# How a Minibinder Sits on a SnoaL-like Domain

## The starting design

The target is a SnoaL-like domain-containing protein from Actinomycetes; the sequence shown may be one domain of it. The binder is an 84-residue minibinder. Structures and outcomes alike are computed: each predicted result comes from a modelled complex of the two chains, and nothing here is measured.

Target sequence: MIRHVTASISTAFFSAYNAHDAAAAAALYSADGTHEDVAVGHVNRGRQAIQEGLAHFLSCFPDAHWDVLGSIDAASASVGWYVLTGTLQEDFGPIAARGQALQIRGVQVMCHEGGVIQSTSDYWDLATFQRQMADSDR
Starting binder sequence: SSEEDAEEAEALLKAVDKAKDEMGDPDSPSFLLMAKVGIIKMMLKRGMKLSDEQKEEYKELGRKLAKRYPDQAEEFEEFIKSLD

Folding the sequences together gives this model.
């Protein structure tokens, strides 16, 4: 039986992301919660690391926006899917900023209990990301 | 319960299919299949029990991934083995 948890933790999460409020986003997690970008095998553990990682991403893509197309909430997990857009304005690791346009599809699997996020795992299109970051006029 | 876990897993896996339909075809669709594998692993870690039919279905998903993405074949073969 799917429990109806509408407009709740998943909505709050993407609202915080789209408000560029890294502290609010991190606060939704348990103290030992995790965020993983599965495409690149990178995990942030704990609220401080989650906040700092998101803040860094937002500093590189200051117009980042998650267009959430839908979500399905179950008792202990949610799946959300989105299109992430942005413009690279600061060097992102080894990627030199040339104003590259970002537009990638992603799926987030969120584990939650009692209104608290234990983990998020984002699966996104690495091939598209790599092509776009190599292309300076998008 | 095991029945509730199975219902939850099915709902989450169907959500990935719905996401594929709504997002269209990406350049590399492997991330959608990896999300399905991730959901299955998460539910198994929580103690989900699989029927023989489910085991074969998820093993076939792993085989398709290993064939499609040979650079990651070892990871998918480990996933398949974990379903035994």
């Amino acid at each position: 039986m799917i429990r109806h948890v509408t407009a709740s933790i998943s909505t709050a999460f993407f609202s915080a992301y789209n408000a560029h409020d890294a502290a609010a986003a991190a606060a939704l997690y348990s103290a030992d919660g995790t965020h993983e970008d599965v495409a690149v095998g990178h995990v942030n553990r704990g609220r401080q690391a989650i906040q700092e990682g998101l803040a860094h991403f937002l500093s590189c893509f200051p117009d980042a926006h998650w267009d959430v197309l839908g979500s399905i909430d179950a008792a202990s997990a949610s799946v959300g899917w989105y299109v992430l857009t942005g413009t690279l304005q600061e060097d992102f690791g080894p990627i030199a900023a040339r104003g590259q346009a970002l537009q990638i599809r992603g799926v987030q699997v969120m584990c939650h209990e009692g209104g608290v996020i234990q983990s998020t795992s984002d699966y996104w299109d690495l091939a598209t990301f790599q092509r776009q970051m190599a292309d300076s006029d998008r | 319960s095991s029945e509730e876990d199975a219902e939850e897993a099915e709902a989450l896996l169907k959500a990935v299919d719905k996401a594929k339909d709504e997002m269209g075809d990406p350049d590399s669709p492997s991330f959608l299949l990896m999300a399905k594998v991730g959901i299955i692993k998460m539910m198994l870690k929580r103690g989900m029990k699989l029927s023989d039919e489910q085991k074969e279905e998820y093993k076939e998903l792993g085989r398709k991934l290993a064939k499609r993405y040979p650079d990651q074949a070892e990871e998918f073969e480990e996933f398949i083995k974990s379903l035994d």

Two binder helices do most of the work. In helix 1, Glu8 hydrogen-bonds through its side chain to Ser76 and to the backbone of Ala75, Ser76 and Ala77 on the target. Leu12 and Ala15 cover nonpolar residues such as Ala77 and Val79, and Lys18, Ala19, Glu22 and Met23 gather around the target's Trp81. In helix 2, Phe31 rests among Arg105, Gly106, Tyr123, Trp124 and Asp125, Met34 and Ala35 meet Tyr123, Ile39 and Met42 reach Val109, and Arg46 hydrogen-bonds at Ser76. In the loop between the helices, Asp27 pairs with Arg131.

## The loop and helix 2, near Arg105

Q: A mutant carries Asp25→Phe in the loop, with Phe31→Tyr and Met42→Ile in helix 2. How does it compare with the starting design?

A: It is more likely to bind, by the model, and becomes the new baseline. Asp25 has no steady target contact, while Phe25 lies against the target's Arg105. Tyr31 keeps most of Phe31's contacts and adds a side-chain hydrogen bond to the backbone of Arg105. Ile42 keeps Cys111 but leaves Ala77 and Val109, and Asp27 loses its contacts with Thr128 and Arg131. Tyr may suit position 31 because it is both aromatic and polar, though the three mutations are not separated.

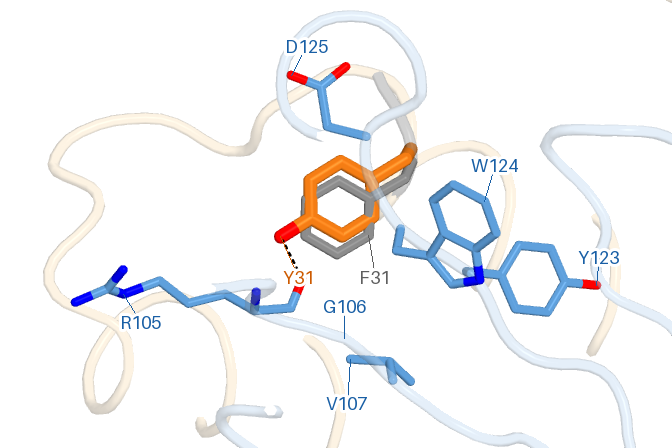
Phe31→Tyr near target residues Arg105, Tyr123, Trp124 and Asp125, with the old side chain gray, the new one orange and the target's residues blue. Here and below, any dashes link polar atoms that lie close in one sampled model; only those that persist from model to model count as bonds in the text.

## Helix 1, along Ala74 to Trp81

Q: What follows from Glu8→His, Leu12→Thr and Lys18→Phe in helix 1, together with Met34→Leu in helix 2?

A: This mutant is expected to be a much weaker binder, so the baseline stays. His8 keeps only Ala74 and loses all of Glu8's hydrogen bonds. Thr12 holds on to Val79 but not Ala74, Ala77 or Ser78, and Phe18 loses Trp81. Leu34 still meets Tyr123. A plausible reason is that Thr, smaller and more polar than Leu, covers this nonpolar patch poorly.

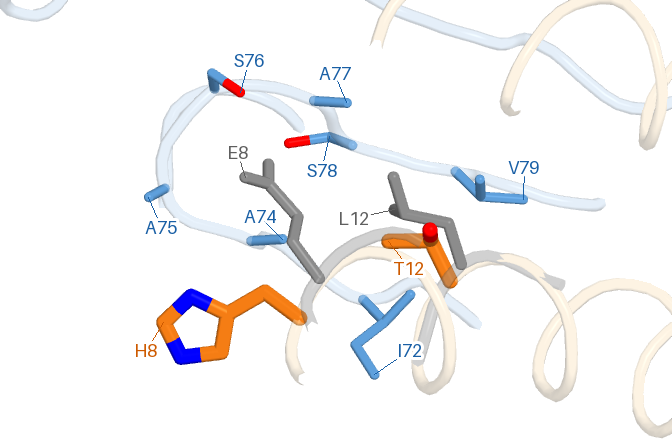
Glu8→His and Leu12→Thr beside target residues Ala74 to Val79.

Q: Helix 1 now takes Leu12→Phe, Lys18→Arg, Ala19→Val and Glu22→Ala. Where does the mutant rank?

A: It ranks far lower than the baseline, which is kept. Phe12 holds every contact of Leu12 and adds Ile72, so lost packing at that position is not the explanation. Val19 stays on Trp81, but Arg18 leaves it for a faint touch on Ile72. Ala22 has no steady contact where Glu22 hydrogen-bonds to Trp81, and Glu8 loses some of its bonds at Ser76. Ala22 has no polar group to replace that bond, which may be part of the cost.

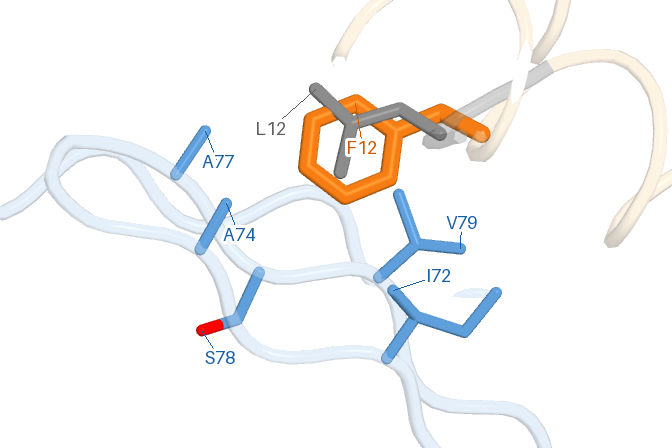
Leu12→Phe beside target residues Ile72, Ala74, Ala77, Ser78 and Val79.

Q: How does the baseline respond to Ala19→Arg and Glu22→Ser in helix 1, Phe25→Pro in the loop and Ile39→Val in helix 2?

A: By the model, this mutant is much less likely to bind, and the baseline does not change. The whole binder shifts on the target. Arg19 still lies along Trp81, but Ser22 makes no steady contact, Pro25 only grazes Arg105, and Val39 has a light hold on Val79 and Val109. Ser is shorter than Glu, which may leave it out of reach of Trp81; the shift makes any single cause hard to name.

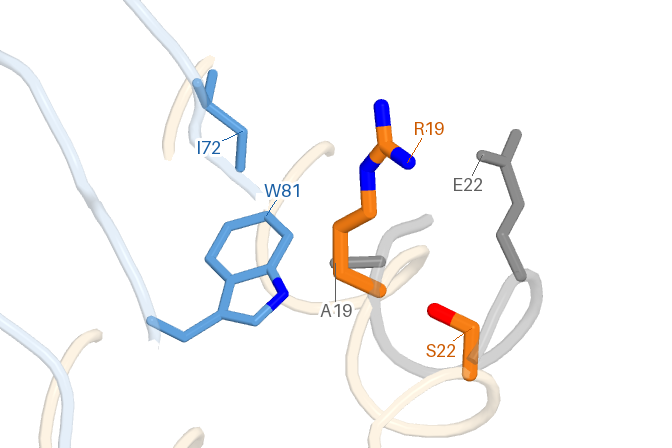
Ala19→Arg and Glu22→Ser near target residues Ile72 and Trp81, with the old binder laid onto the new pose.

## Both helices, from Ser76 across to Tyr123

Q: Lys18→Arg and Ala19→Gln sit in helix 1, Ala35→Met and Arg46→Lys in helix 2. What do they do together?

A: The mutant ranks level with the baseline, which stays in place. Again the binder moves. Arg18 loses Trp81, while Gln19 keeps it. Met35 gives up Tyr123 but reaches Val79, Trp81 and Val107, and Lys46 keeps a hydrogen bond to Ser76. Leu12 lets go of Ser78 and Val79. The longer, nonpolar Met35 may make up for what is lost around it.

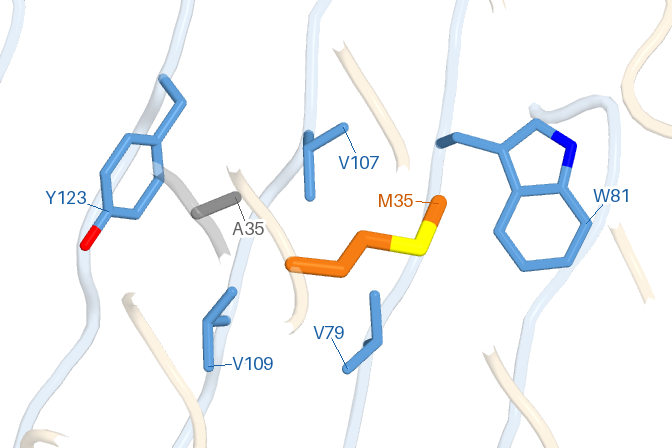
Ala35→Met near target residues Val79, Trp81, Val107, Val109 and Tyr123.

Q: What if helix 1 takes Leu12→Ala, Ala15→Ser and Ala19→Leu while helix 2 takes Tyr31→Phe?

A: A much weaker binder is expected, and the baseline is retained. Ala12 touches only Val79 of Leu12's former partners. Ser15 keeps Trp81 but loses Ile72 and Val79, and Leu19 stays on Trp81. Phe31 keeps its aromatic packing without the hydrogen bond to Arg105. Ala12 is probably too small to fill the space Leu12 covers, though its share of the drop is not isolated.

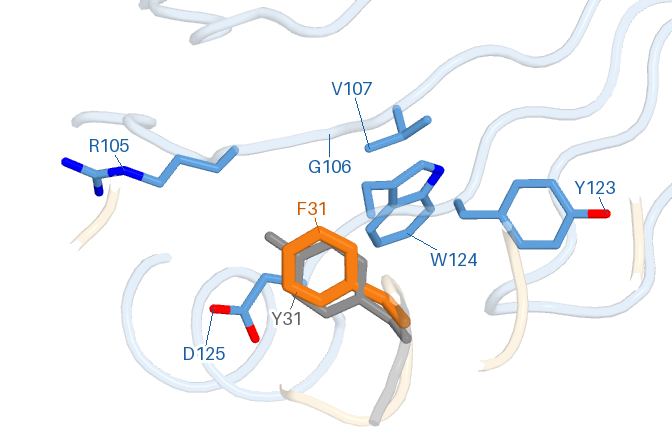
Tyr31→Phe near target residues Arg105, Gly106, Val107, Tyr123, Trp124 and Asp125.

Q: The next mutant combines Glu22→Ile in helix 1 with Tyr31→Glu, Met34→Trp and Arg46→Gln in helix 2. How does it fare?

A: It ranks far below the baseline, which remains. Ile22 loses Trp81 altogether. Glu31 keeps Tyr123 and Trp124 but drops Arg105, and it sits close to the target's Asp125. Trp34 stays on Tyr123 and adds Val38, while Gln46 still hydrogen-bonds to Ser76. Repulsion between the like charges of Glu31 and Asp125 is a likely contributor.

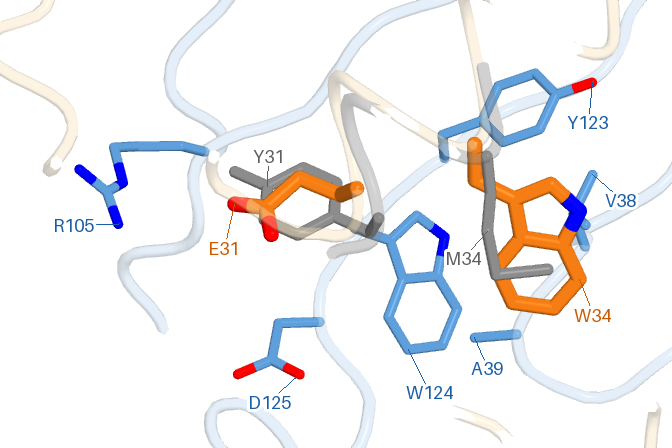
Tyr31→Glu and Met34→Trp near target residues Val38, Ala39, Arg105, Tyr123, Trp124 and Asp125.

Q: Can the baseline take Glu8→Asn, Leu12→Trp and Ala15→Thr in helix 1 plus Ala35→Ile in helix 2?

A: This mutant is far less likely to bind, by the model, and is not carried forward. The prediction does not settle on a reliable placement, so there are no new contacts to compare. At stake are Glu8's hydrogen bonds around Ser76, and the packing of Leu12 and Ala15 near Val79 and of Ala35 on Tyr123. Trp12 is much bulkier than Leu12, so crowding is possible but cannot be shown.

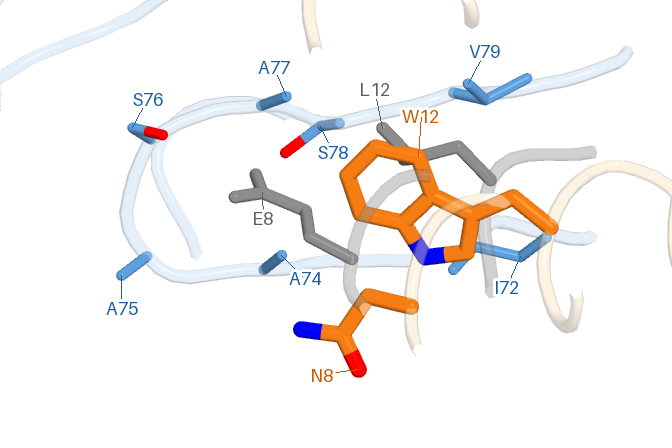
Glu8→Asn and Leu12→Trp beside target residues Ile72 to Val79.

Q: Met23→Asn in helix 1 meets Tyr31→Ile and Ile42→Val in helix 2. What is the result?

A: The mutant is expected to be a weaker binder, and the baseline holds. Asn23 loses Trp81, Arg105 and Gly106, along with the hydrogen bond from Met23's backbone to Arg105. Ile31 finds Gly106, Val107 and Trp124 but leaves Tyr123 and Asp125, and Val42 keeps Cys111. The binder shifts, bringing Tyr69 and Gln72 into contact near Trp124. Ile31 is neither aromatic nor able to hydrogen-bond through its side chain, which may count against it.

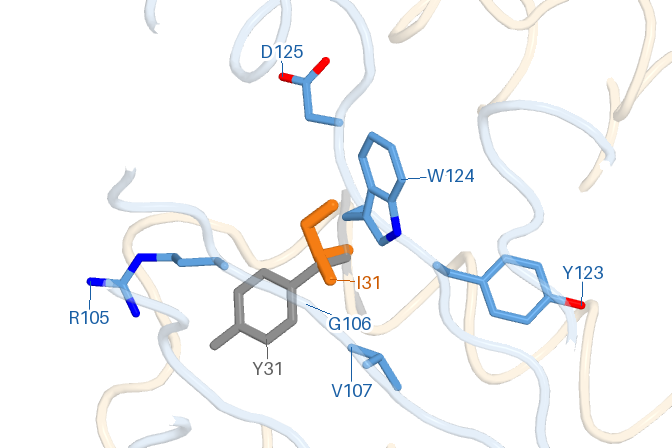
Tyr31→Ile near target residues Arg105, Gly106, Val107, Tyr123, Trp124 and Asp125, with the old binder laid onto the new pose.

## Trp81, Arg105 and the Ser76 end

Q: How does the design change with Glu22→Asp in helix 1, Arg46→Gln in helix 2, Leu65→Ala in helix 3 and Gln72→Arg in the loop beyond it?

A: It ranks higher, and this mutant is the new baseline. Asp22 keeps both the packing and the hydrogen bond at Trp81 and adds Leu69. Gln46 keeps a hydrogen bond to Ser76 but drops Arg46's bond to that residue's backbone. Positions 65 and 72 have no steady target contact before or after. Asp keeps Glu's negative charge on a shorter side chain, which may fit this spot, but the contacts do not show which mutation matters.

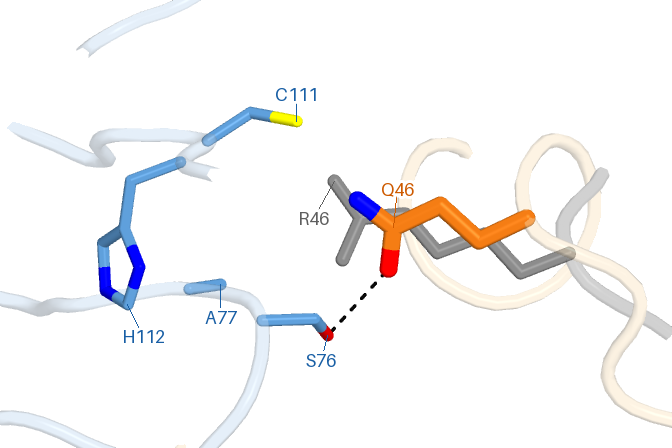
Arg46→Gln near target residues Ser76, Ala77, Cys111 and His112.

Q: What do Met23→Leu in helix 1 and Ile39→Val and Met43→Leu in helix 2 do to this new baseline?

A: Nothing clear: the mutant ranks about equal, and the baseline stands. Leu23 keeps Trp81, Arg105 and the backbone hydrogen bond, losing only Gly106. Val39 keeps Val109 without Val79, and Leu43, like Met43, is at the fringe. Gln46 trades its Ser76 hydrogen bond for contact with Cys111. All three mutations swap one nonpolar side chain for another, which probably explains the small effect.

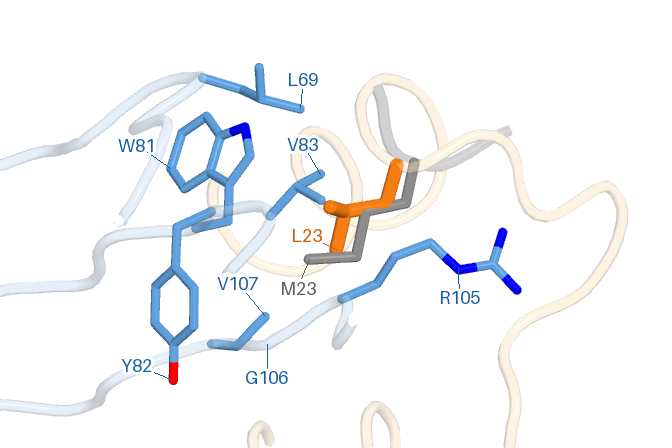
Met23→Leu near target residues Leu69, Trp81, Arg105 and Gly106.

Q: Now Met23→Leu comes with Tyr31→Phe and Met34→Gln in helix 2 and Glu57→Lys in helix 3. Does the ranking move?

A: No, the mutant is about as likely to bind as the baseline, by the model, and the baseline is kept. Leu23 behaves as before. Phe31 loses its hydrogen bond and packing at Arg105 but holds Tyr123, Trp124 and Asp125. Gln34 still touches Tyr123, and position 57 stays clear of the target. The aromatic ring that Phe shares with Tyr may preserve enough of the packing.

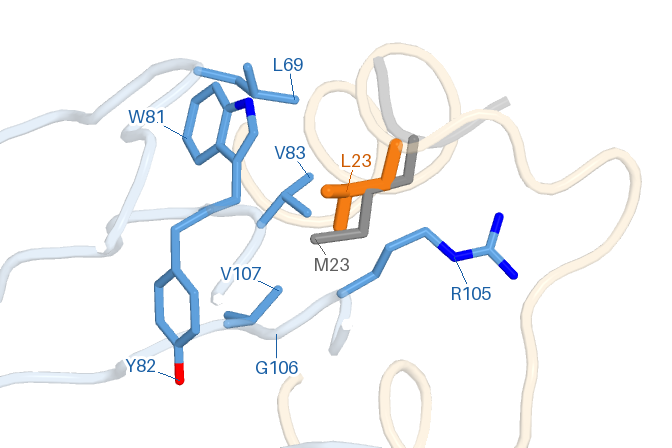
Met23→Leu near target residues Leu69, Trp81, Arg105 and Gly106, from the mutant that also carries Tyr31→Phe.

## Glu8, Leu12 and the edges of helix 2

Q: Consider Glu8→Gly and Lys18→Glu in helix 1 with Ala35→Lys and Ile42→Thr in helix 2. Where does this mutant land?

A: Far lower than the baseline, which is unchanged. The modelled complex is too uncertain to read contacts from. What the baseline has at these positions is Glu8's hydrogen-bond network, Lys18 on Trp81, Ala35 on Tyr123 and Ile42 on Cys111. Gly8 has no side chain with which to rebuild that network, a likely cost among several.

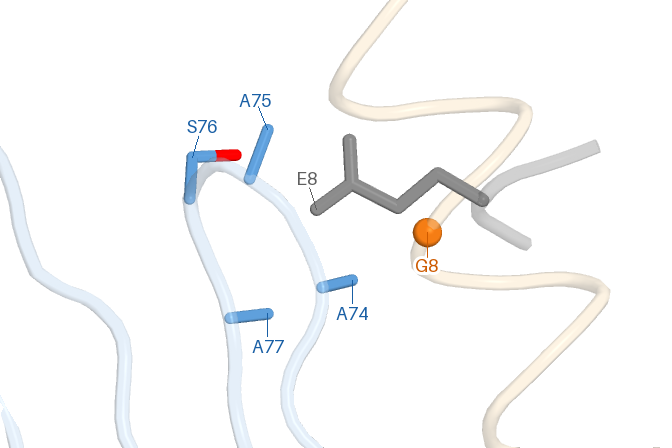
Glu8→Gly beside target residues Ala74, Ala75, Ser76 and Ala77.

Q: What happens with Phe25→Asp in the loop and Tyr31→Phe and Gln46→Arg in helix 2?

A: A weaker binder is expected, so the baseline remains. Asp25 still lies against Arg105. Phe31 keeps the surrounding packing and regains Gly106 but lacks the hydrogen bond to Arg105. Arg46 rests on Ser76 without a hydrogen bond, while Leu32 loses Val107 and Ile39 loses Val79. Fewer polar links may explain part of the drop, though the mutations are not tested apart.

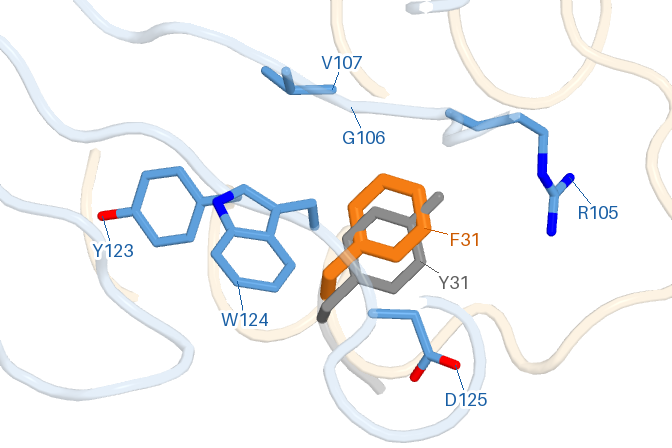
Tyr31→Phe near target residues Arg105, Gly106, Val107, Tyr123, Trp124 and Asp125.

Q: How does the baseline tolerate Ala15→Arg and Met23→Leu in helix 1 with Gln46→Tyr in helix 2?

A: The mutant is much less likely to bind, by the model, and the baseline stays. No dependable arrangement emerges, so the lost contacts cannot be traced. Ala15 normally sits on Val79 and Trp81, and Gln46 hydrogen-bonds to Ser76. Arg15 would bring both bulk and charge to a tight nonpolar spot, which is a plausible problem.

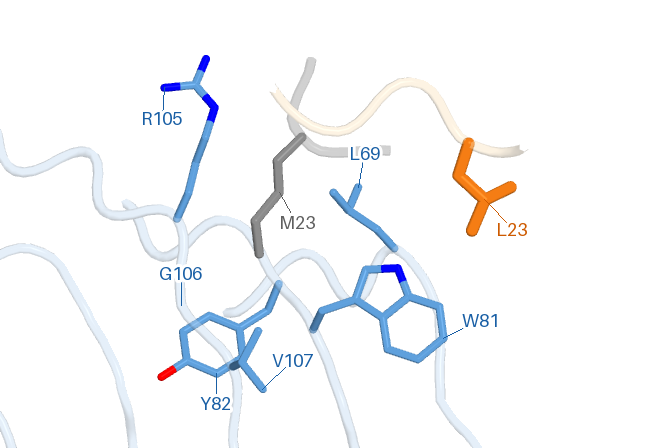
Met23→Leu near target residues Leu69, Trp81, Arg105 and Gly106, with the mutant laid onto the earlier design's pose.

Q: Glu8→Gly and Ala15→His in helix 1 join Tyr31→Gln in helix 2. What is predicted?

A: A far weaker binder, leaving the baseline in place. Gly8 has only a trace of contact with Ala74. His15 keeps Trp81 and gains Ile72 but loses Val79. Gln31 keeps Trp124 alone, and both Lys18 and Asp22 loosen their hold on Trp81. With Glu8's side chain gone, its hydrogen bonds go too, the clearest loss among these changes.

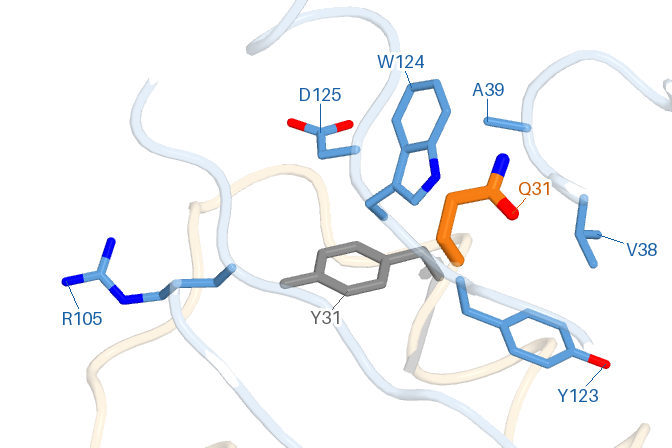
Tyr31→Gln near target residues Val38, Ala39, Arg105, Tyr123, Trp124 and Asp125.

Q: What comes of Leu12→Gln in helix 1 with Tyr31→Arg and Leu32→Met in helix 2?

A: This mutant ranks far below the baseline, which is kept. The model gives no trustworthy position for the binder. In the baseline, Leu12 covers Ala74, Ala77, Ser78 and Val79, Tyr31 spans Arg105 to Asp125, and Leu32 meets Val107. Arg31 would carry a positive charge near the target's own Arg105, which may be unfavorable.

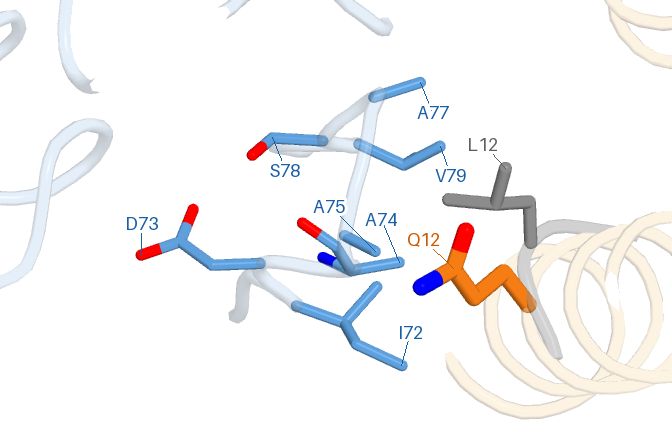
Leu12→Gln beside target residues Ile72 to Val79, with the mutant laid onto the earlier design's pose.

Q: Does the baseline accept Glu8→Gln and Ala15→Met in helix 1 with Tyr31→Phe and Leu32→Glu in helix 2?

A: It is expected to bind much more weakly with them, so they are set aside. Here too the placement is unreliable, and contacts cannot settle the cause. Leu32 meets the nonpolar Val107 in the baseline, and Glu32 would put a charge there, a likely mismatch.

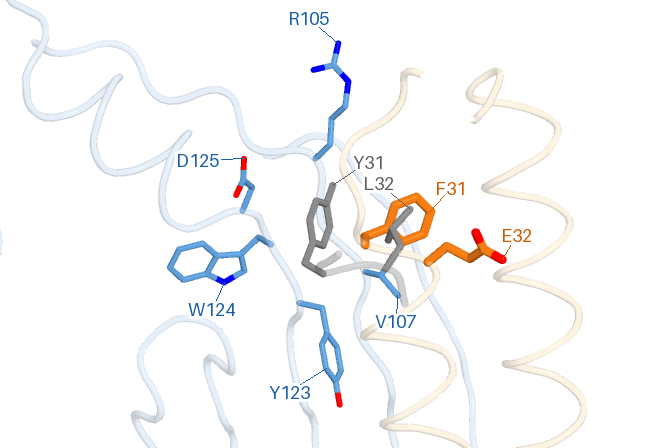
Tyr31→Phe and Leu32→Glu near target residues Arg105, Val107, Tyr123, Trp124 and Asp125, with the mutant laid onto the earlier design's pose.

Q: Finally for these positions, how do Leu12→Val and Met23→Lys in helix 1, Phe25→Met in the loop and Gln46→Lys in helix 2 perform?

A: The mutant ranks far lower, and the baseline is unchanged. Val12 keeps only Val79. Lys23 holds Arg105 and gains Leu69 but loses Trp81 and the backbone hydrogen bond. Met25 stays on Arg105, and Lys46 touches Ser76 without hydrogen-bonding. The binder shifts, and Lys18 and Asp22 lose contacts at Trp81. Lys23 places a positive charge beside Arg105, which may add to the cost.

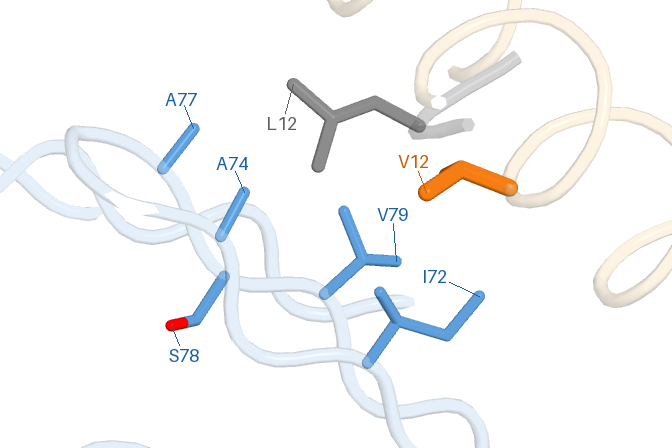
Leu12→Val beside target residues Ile72, Ala74, Ala77, Ser78 and Val79.

## The best design

The overall best is the baseline that gains Asp22, Gln46, Ala65 and Arg72 on top of Phe25, Tyr31 and Ile42. It is predicted to bind far better than the starting design, and its modelled interface is confident.

Final binder sequence: SSEEDAEEAEALLKAVDKAKDDMGFPDSPSYLLMAKVGIIKIMLKQGMKLSDEQKEEYKELGRKAAKRYPDRAEEFEEFIKSLD

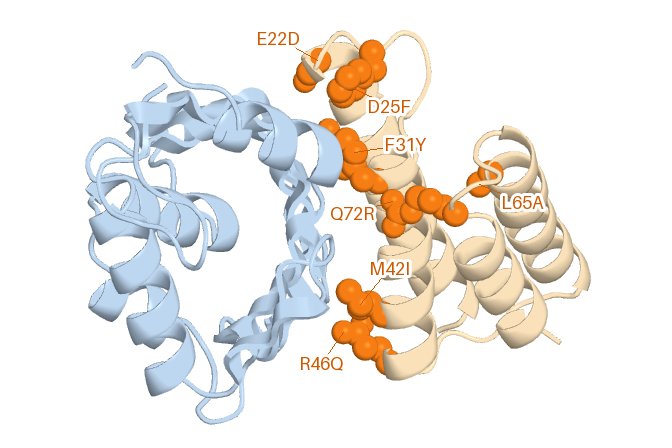
The whole final complex, with the target pale blue, the binder pale orange and the side chains that differ from the start shown as orange spheres.

## What this target wants from a binder

The predictions favor Glu at position 8, where its side chain hydrogen-bonds around the target's Ser76. They also favor Leu at 12 over the nonpolar patch from Ala74 to Val79, and small Ala at 15. Every replacement tried at these three positions ranks far lower, though always alongside other mutations.

Around Trp81, an acidic residue suits position 22: Glu and Asp both hydrogen-bond there, while Ala, Ser and Ile lose the contact. Met at 23 can give way to Leu with little change in two mutants, but Asn and Lys appear only in weaker ones.

Near Arg105 and Tyr123, position 31 favors an aromatic side chain. Tyr adds a hydrogen bond; Phe ranks level once and lower elsewhere. Glu, Ile, Gln and Arg there all accompany lower rankings. Phe at 25 is part of the best design, but its own effect is not isolated. Leu at 32 and Ile at 42 suit their nonpolar neighbors, Val107 and Cys111.

Position 46 is best kept able to hydrogen-bond to Ser76, as Gln does, but its evidence is mixed. The main things to avoid are lost hydrogen bonds at position 8, poor cover at 12, bulk at 15 and a charged side chain at 31.